# Editing a minibinder against a Bacillus glycosyltransferase

The target was a glycosyltransferase family 2 protein from the Bacillus subtilis group.

Target sequence: MYKPCDKKTIVSFTMVKNEADIIEVFIRYNLKFLDHMFISINRPNDETRTILQNLLNEGLPITLWEDDDPSFEQNKKTTEAYHKISKEFNFDAIIFWTPMSLYMEI

Starting binder: QRFIIINFTPELAAEFLKRKGNDDFREFARLRREYRQELRKDDDDDEDDEERRRRRRRLRMRMLLAWLKLQDKLIDEIIELIDEALAARQ

Here is the predicted structure of the unmutated complex.
Amino acid sequence: MYKPCDKKTIVSFTMVKNEADIIEVFIRYNLKFLDHMFISINRPNDETRTILQNLLNEGLPITLWEDDDPSFEQNKKTTEAYHKISKEFNFDAIIFWTPMSLYMEI
Amino acid sequence: QRFIIINFTPELAAEFLKRKGNDDFREFARLRREYRQELRKDDDDDEDDEERRRRRRRLRMRMLLAWLKLQDKLIDEIIELIDEALAARQ
């Protein structure tokens, strides 16, 4: 579909681990407002990776990558993700959303 | 290209929505309290671990659904902030 020159491209970055119960709903809802979601998968031991791969295969506008680093370095990893995304993609705004932050202190 | 970066934490979101004063925020806050109480609950009644895990998963989904209802308003506010910031740039 053609979009005028004043279209804004809004994307997000999210780090996930064991979110199999909520991740599909989270992604499908956010894609109603976002043009693309970038998702870093950090060593899950549930069905999180499988669900995300199925969503990618469905053709949803998401990008997945694996993060094998077990360390909790959220600020560093977020900064690295921003630089990686900025080098490869054009966007006007990026939102850093974390679904687990809704449930904090678990 | 100029970028707008939003670090969106639940504390920031809660403050933003609380200032707007809506019943959806109160419902999310109620469910969050219920979930946190469930996490602190001792298993004194011989409940097995699997039933406890299922109950906790159900509460997580209820919280997510309440959050997504709030998020619909929050997305509108975020888009307005983005529009204002982009318009302020010449």

All structures and outcomes described here were computed, and none was measured experimentally.

## Trial 1: P10L/L68G

Binder Pro10, in helix 1, had no steady target contact, while Leu68, in helix 3, packed against target Tyr29. Predicted binding by the P10L/L68G variant fell far behind that of the parent sequence, which was kept. No reliable pose emerged. Glycine removes the packing side chain and tends to destabilize helices, making it the likelier culprit.

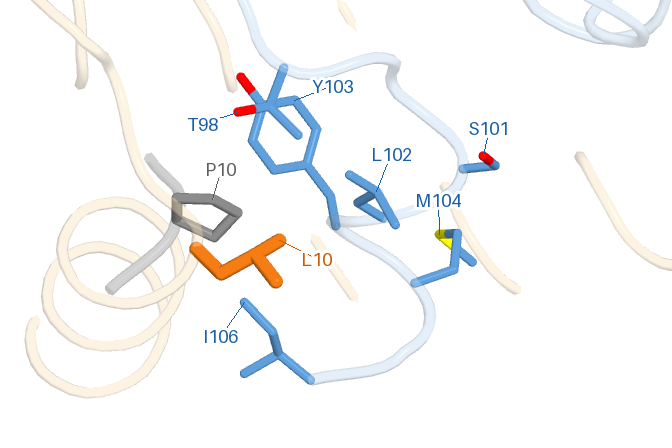
P10L near target Thr98, Leu102 and Tyr103, with the old side chain gray, the new one orange and target residues blue. Throughout, dashed lines are the polar contacts of just the one model drawn; the text counts only contacts that most of the models share.

## Trial 2: R60Y/I75L

In binder helix 3, Arg60 formed salt bridges with target Glu19 and Asp21, and Ile75 lay against target Phe33 and Trp97. Under R60Y/I75L, the modelled interface became neither stronger nor weaker, and the parent sequence stayed. Tyr60 only grazed the target, and Leu75 kept just Phe33. The pose shifted and binder Arg32 paired with target Glu19, perhaps offsetting the lost salt bridges.

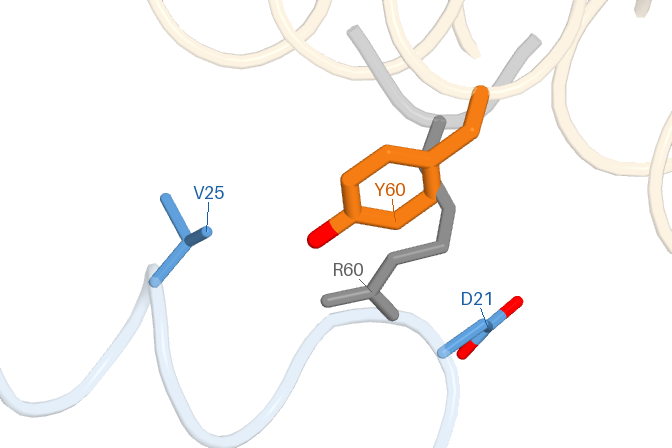
R60Y near target Asp21 and Val25, with the old binder laid onto the new pose.

## Trial 3: F3Y/R60V

Binder Phe3, in the N-terminal loop, touched target Phe91, and Arg60 paired with target Glu19 and Asp21. Set against the parent sequence, F3Y/R60V was predicted to be worse and was dropped. The variant could not be placed confidently. Valine cannot form salt bridges, which may have contributed.

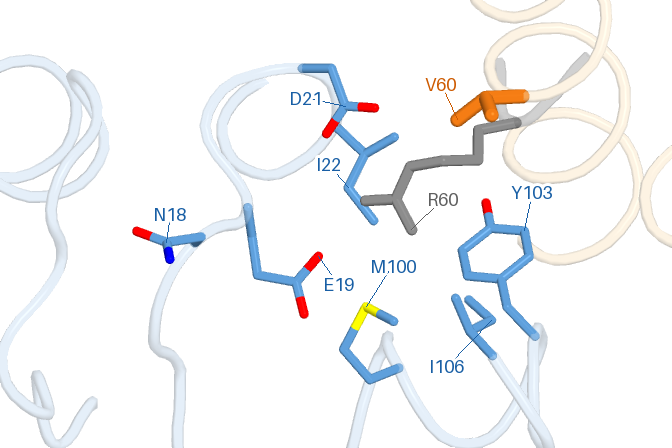
R60V near target Glu19 and Asp21, with the variant laid onto the earlier pose.

## Trial 4: L64D/Q71R

In binder helix 3, Leu64 rested on target Ile22 and Val25, while Gln71 hydrogen-bonded to target Asn30 and touched Trp97. Carrying L64D/Q71R, the binder was expected to bind far less readily, and both edits were discarded. There was no dependable pose, but burying new charges against this largely nonpolar surface was probably costly.

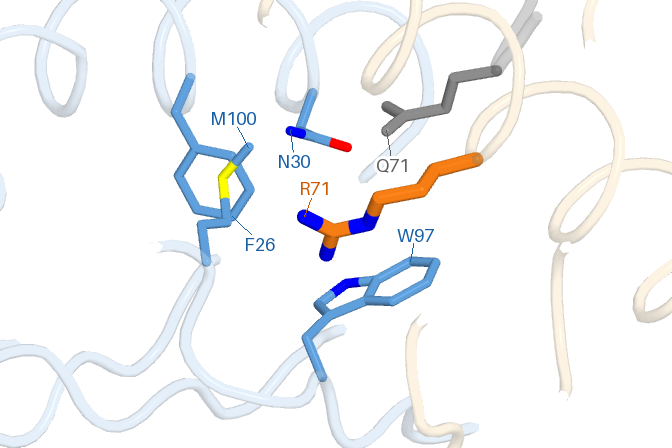
Q71R near target Phe26, Asn30 and Trp97.

## Trial 5: R60Y/M63V

Binder Arg60 bridged to target Glu19 and Asp21, and Met63, a helical turn along, brushed target Tyr103. Introducing R60Y/M63V gave looser predicted binding, so the parent sequence remained. The pose was uncertain. Since R60Y had been tolerated alongside I75L, its partner edit seemed to matter, possibly because valine suits helices poorly.

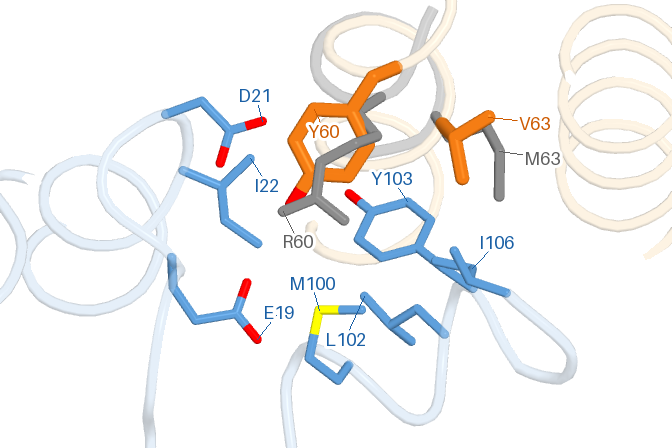
R60Y/M63V near target Glu19, Asp21 and Tyr103, with the variant laid onto the earlier pose.

## Trial 6: W67L/I75V

In binder helix 3, Trp67 had no lasting target contact, and Ile75 met target Phe33 and Trp97. W67L/I75V seemed to diminish predicted affinity and was not kept. Leu67 reached target Met100 and Tyr103, while Val75 touched only Phe33. Shrinking two hydrophobic side chains may have cost more than the new contacts returned.

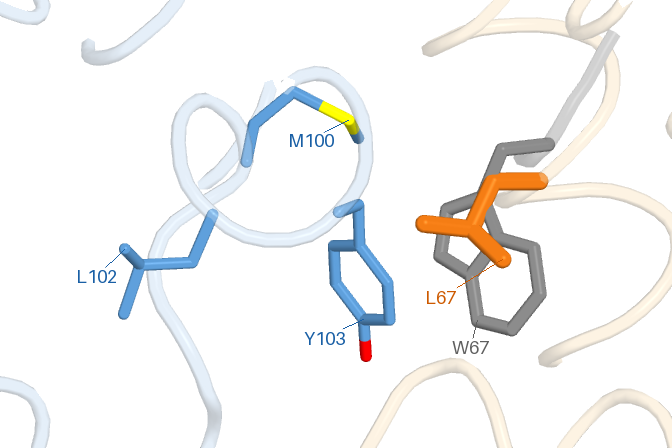
W67L near target Met100, Leu102 and Tyr103.

## Trial 7: N7H/P10E

Asn7, on the binder's strand, skimmed target Phe96, and Pro10 had no steady partner. Computed binding by the N7H/P10E variant resembled that of the parent sequence, which stayed. His7 packed against target Phe96 and Glu10 made no stable contact, suggesting that the extra packing was worth little.

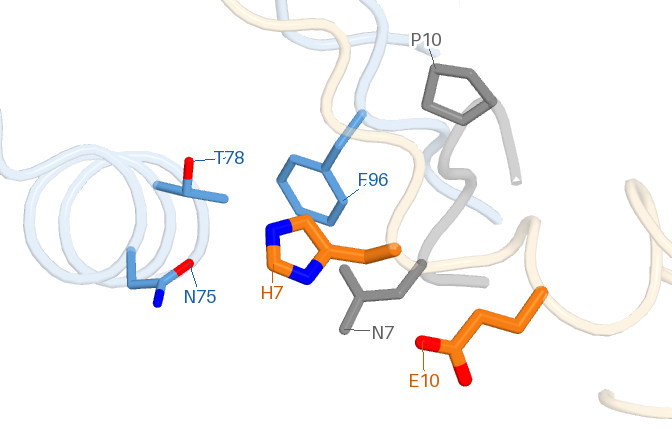
N7H/P10E with target Asn75, Thr78 and Phe96, the old binder laid onto the new pose.

## Trial 8: I4V/I75W

On the binder's strand, Ile4 made backbone hydrogen bonds with target Asp92 and Ile94 and touched Ala93. Binder Ile75 met target Phe33 and Trp97. Under I4V/I75W, the modelled interface became stronger, and this variant became the parent sequence. Val4 only grazed target Ile94, but Trp75 spread across target Ile10, Phe33, Leu34 and Ile95. The indole plausibly covered this hydrophobic patch better, although neither edit was tested alone.

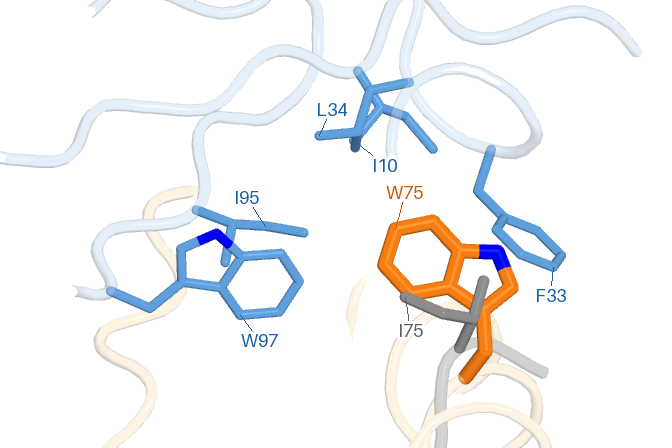
I75W among target Ile10, Phe33, Leu34, Ile95 and Trp97.

## Trial 9: L17V/F28I

Binder Leu17, in helix 1, and Phe28, in helix 2, both lacked steady target contacts. Compared with the parent sequence, L17V/F28I was computed to be about equivalent and was not adopted. Neither new residue engaged the target, which probably explained the indifference.

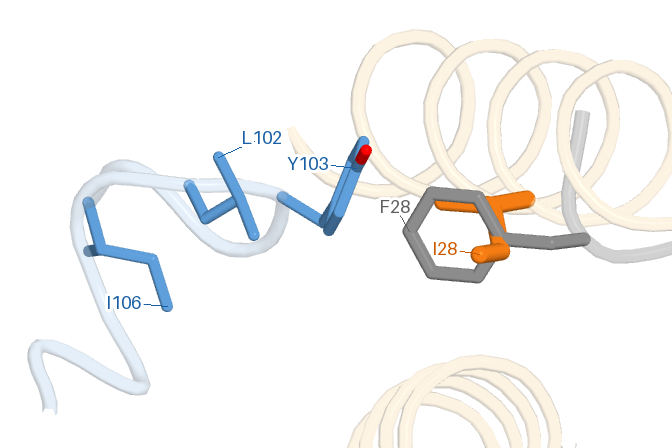
F28I with target Leu102, Tyr103 and Ile106.

## Trial 10: L64W/D83E

In binder helix 3, Leu64 nestled among target Ile22, Val25 and Phe26, and Asp83 formed a salt bridge with target Lys8. With L64W/D83E, the binder was predicted to bind far less readily, and the pair was dropped. Trp64 met target Ile22, Phe26 and Met100, Glu83 lost the bridge, and binder Met61 came off target Val25. The bulky indole may have displaced the helix, though the lost charge pair could also have mattered.

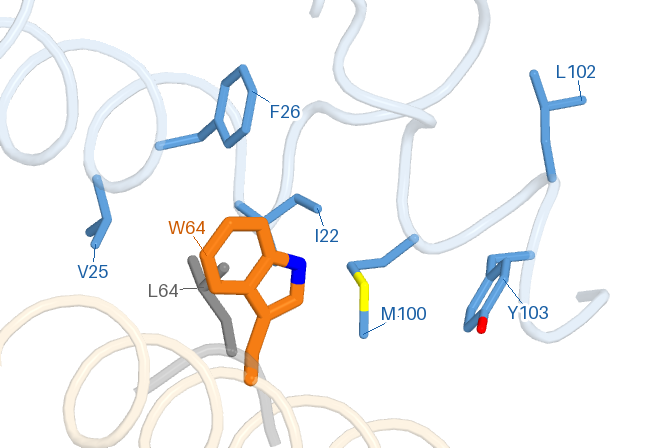
L64W near target Ile22, Val25, Phe26 and Met100.

## Trial 11: L65V/D72R

In binder helix 3, Leu65 lightly touched target Val25, and Asp72 hydrogen-bonded to target Tyr29. Introducing L65V/D72R gave much looser predicted binding, leaving the parent sequence in place. Val65 had no steady contact, and Arg72 merely brushed Tyr29. The lost hydrogen bond and a β-branched residue within the helix were both plausible causes.

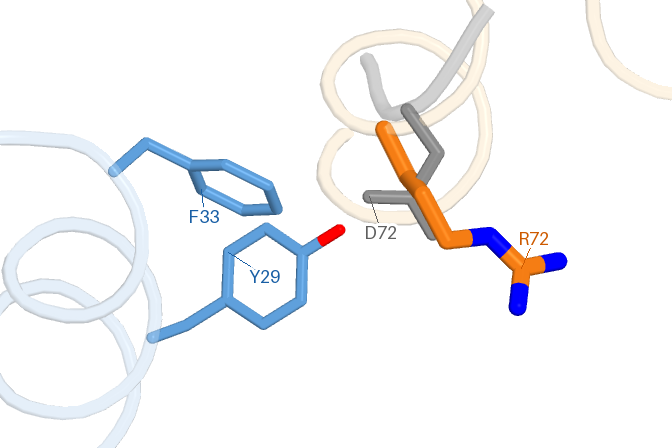
D72R near target Tyr29 and Phe33.

## Trial 12: F3P/F8W

These positions flanked the binder's strand. Phe3 grazed target Tyr82, Phe91 and Asp92, while Phe8 shared a backbone hydrogen bond with target Phe96 and lay against Trp97. F3P/F8W appeared to enhance predicted affinity and was carried forward. Pro3 settled on Phe91, Trp8 kept the old contacts, and both Trp8 and binder Ile6 gained target Ile95. Fuller packing along the paired strands probably helped, though the credit could not be divided.

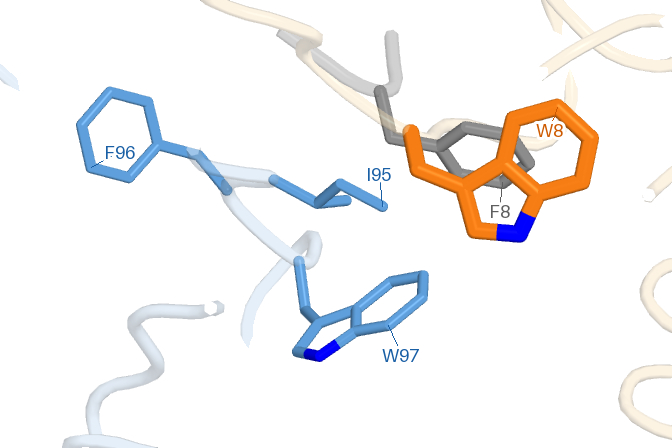
F8W beside target Ile95, Phe96 and Trp97.

## Trial 13: I5V/W75F

Ile5, on the binder's strand, touched target Tyr82 and Phe96, and Trp75 covered target Phe33, Leu34 and Ile95. Predicted binding by the I5V/W75F variant trailed that of the parent sequence, which was retained. Val5 added target Ile94, but Phe75 kept only Phe33, and binder Ile6 lost target Ile95. Either smaller side chain could have loosened the packing around the target's strand.

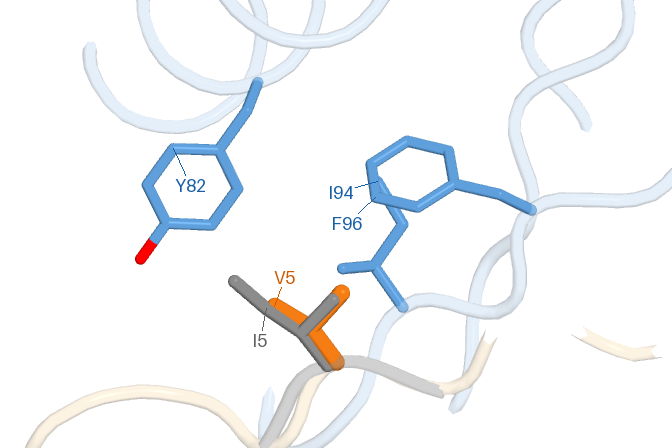
I5V near target Tyr82, Ile94 and Phe96.

## Trial 14: P10H/M61L

Binder Pro10 skimmed target Thr98, and Met61, in helix 3, lay across target Ile22 and Val25. Under P10H/M61L, the modelled interface became weaker, and neither edit was kept. His10 found no steady partner, and Leu61 scarcely reached Ile22 and Val25. Methionine's longer, flexible chain may have fitted this helical surface better.

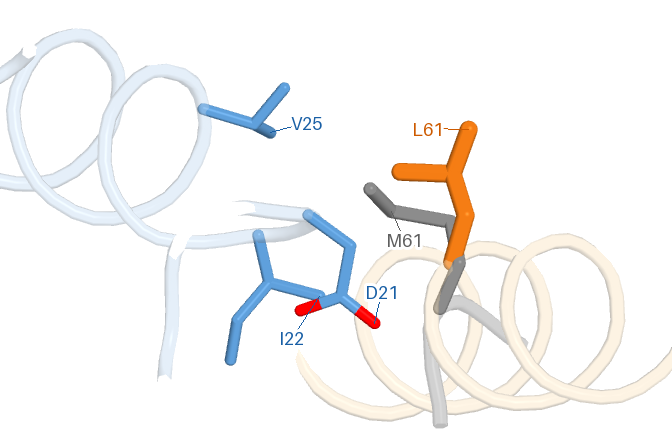
M61L near target Asp21, Ile22 and Val25.

## Trial 15: L68F/W75F

Binder Leu68 packed against target Tyr29 and made a backbone hydrogen bond to it, while Trp75 covered target Phe33, Leu34 and Ile95. Relative to the parent sequence, L68F/W75F was computed to be far worse and was discarded. Phe68 touched target Val25 and Tyr29 without the hydrogen bond, and Phe75 lost Ile95. Binder Met61 and Leu64 also lost packing, suggesting that the ring at 68 wedged the helices apart.

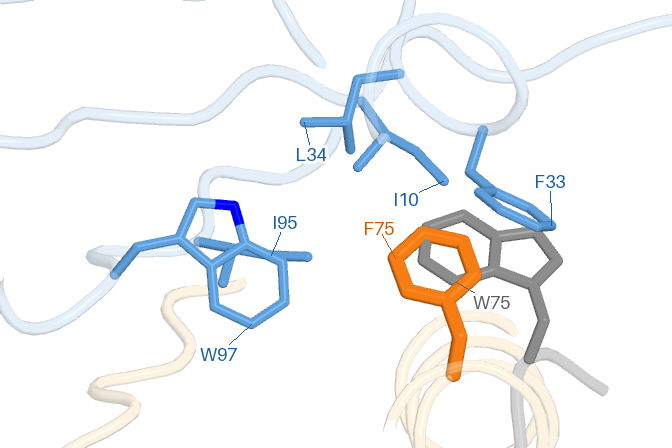
W75F near target Phe33, Leu34 and Ile95.

## Trial 16: I5W/R19G

Binder Ile5 sat against target Tyr82 and Phe96, whereas Arg19, in a loop, had no stable target contact. Bearing I5W/R19G, the binder was predicted to bind more readily and became the parent sequence. Trp5 kept both partners and added target Thr78, while Gly19 remained unengaged. Contacts also shifted near the target's C-terminus, with gains on Leu102 and losses on Met104. The larger aromatic surface was the likelier cause, though an effect of the glycine was not excluded.

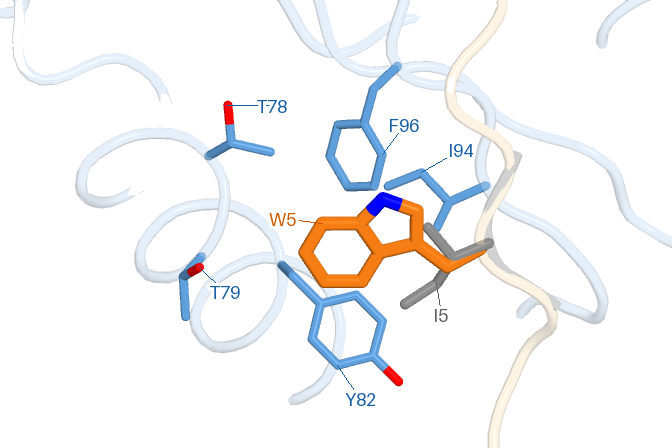
I5W among target Thr78, Tyr82 and Phe96.

## Trial 17: R36K/W75E

Binder Arg36, in helix 2, hydrogen-bonded to the backbone of target Met104 and touched Glu105. Binder Trp75 still covered target Phe33, Leu34 and Ile95. R36K/W75E seemed to leave predicted affinity intact, and the parent sequence stayed. Lys36 only grazed Met104, and Glu75 kept just Phe33. New packing by binder Arg32 and Arg60 may have compensated, but the contacts did not really explain this tolerance.

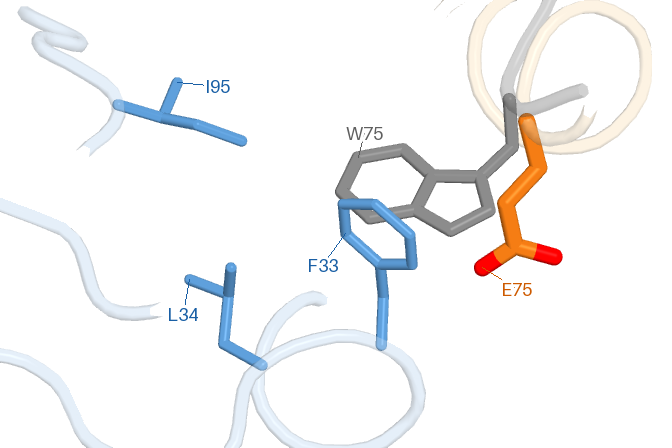
W75E near target Phe33, Leu34 and Ile95.

## Trial 18: N7F/M61R

Binder Asn7 brushed target Phe96, and Met61 rested on target Ile22 and Val25. Introducing N7F/M61R loosened predicted binding, and the pair was dropped. Phe7 packed against Phe96, but Arg61 only skimmed target Asp21 and Ile22, and binder Trp8 lost target Ile95. As with leucine at 61, losing methionine's packing was a plausible cause.

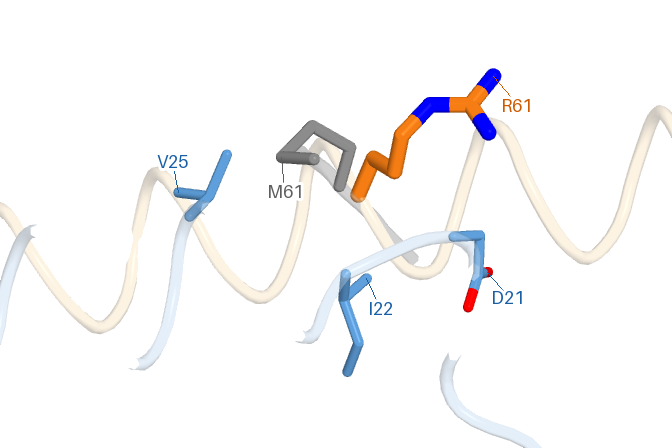
M61R near target Asp21, Ile22 and Val25.

## Trial 19: L65D/Q71I

Binder Leu65 grazed target Val25, and Gln71 hydrogen-bonded to target Asn30. Predicted binding by the L65D/Q71I variant fell far short of that of the parent sequence, which was kept. Asp65 had no steady contact, and Ile71 traded the hydrogen bond for packing against target Trp97. That trade may have been unfavorable, or aspartate may have unsettled helix 3.

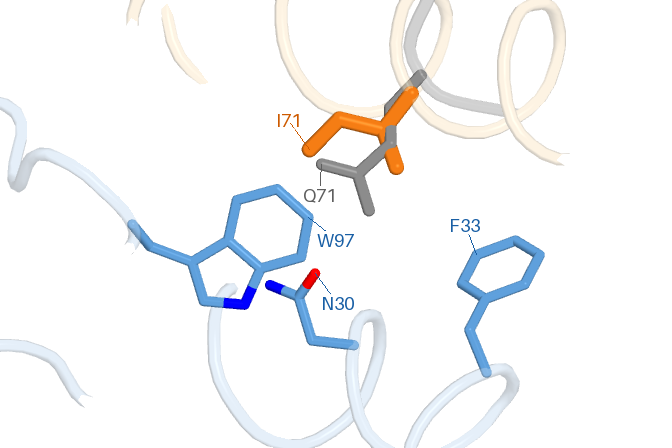
Q71I near target Asn30, Phe33 and Trp97.

## The best design and what the target favored

The best design came from trial 16 and carried F3P/I4V/I5W/F8W/R19G/I75W. It was predicted to bind far better than the starting binder, with a confidently modelled interface.

Final binder: QRPVWINWTPELAAEFLKGKGNDDFREFARLRREYRQELRKDDDDDEDDEERRRRRRRLRMRMLLAWLKLQDKLWDEIIELIDEALAARQ

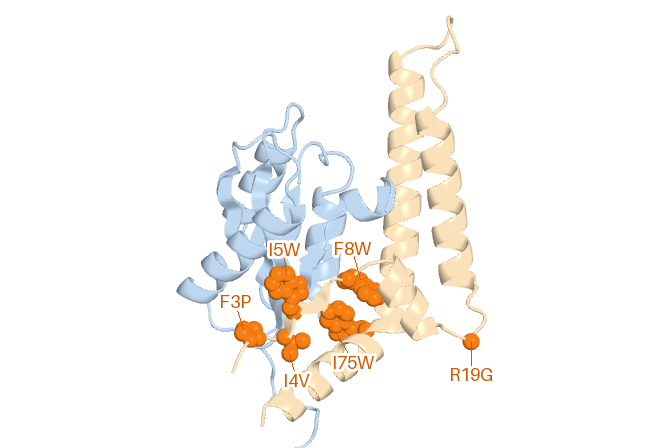
The final complex, with the target pale blue, the binder pale orange and the side chains that differ from the start as orange spheres.

The predictions favored a binder strand paired with the target's, the backbones of Val4, Ile6 and Trp8 hydrogen-bonding to target Asp92, Ile94 and Phe96. Large aromatics suited this region, with binder Trp5 against target Thr78, Tyr82 and Phe96, and binder Trp8 against target Ile95 and Trp97.

Along binder helix 3, they favored medium-sized nonpolar side chains, Met61, Leu64 and Leu68, facing target Ile22, Val25, Phe26 and Tyr29. Polar residues anchored this helix: Arg60 to target Glu19 and Asp21, Gln71 to target Asn30, and Asp83 to target Lys8. Tryptophan at binder position 75 gave the broadest coverage around target Phe33, but it was not essential, since a variant with glutamate there fared about as well.

The predictions argued against charge or extra bulk at binder position 64, glycine or phenylalanine at 68, and the replacements tried for Met61, Leu65, Gln71 and Asp72. Because every trial changed two residues, these preferences at single positions remained inferences.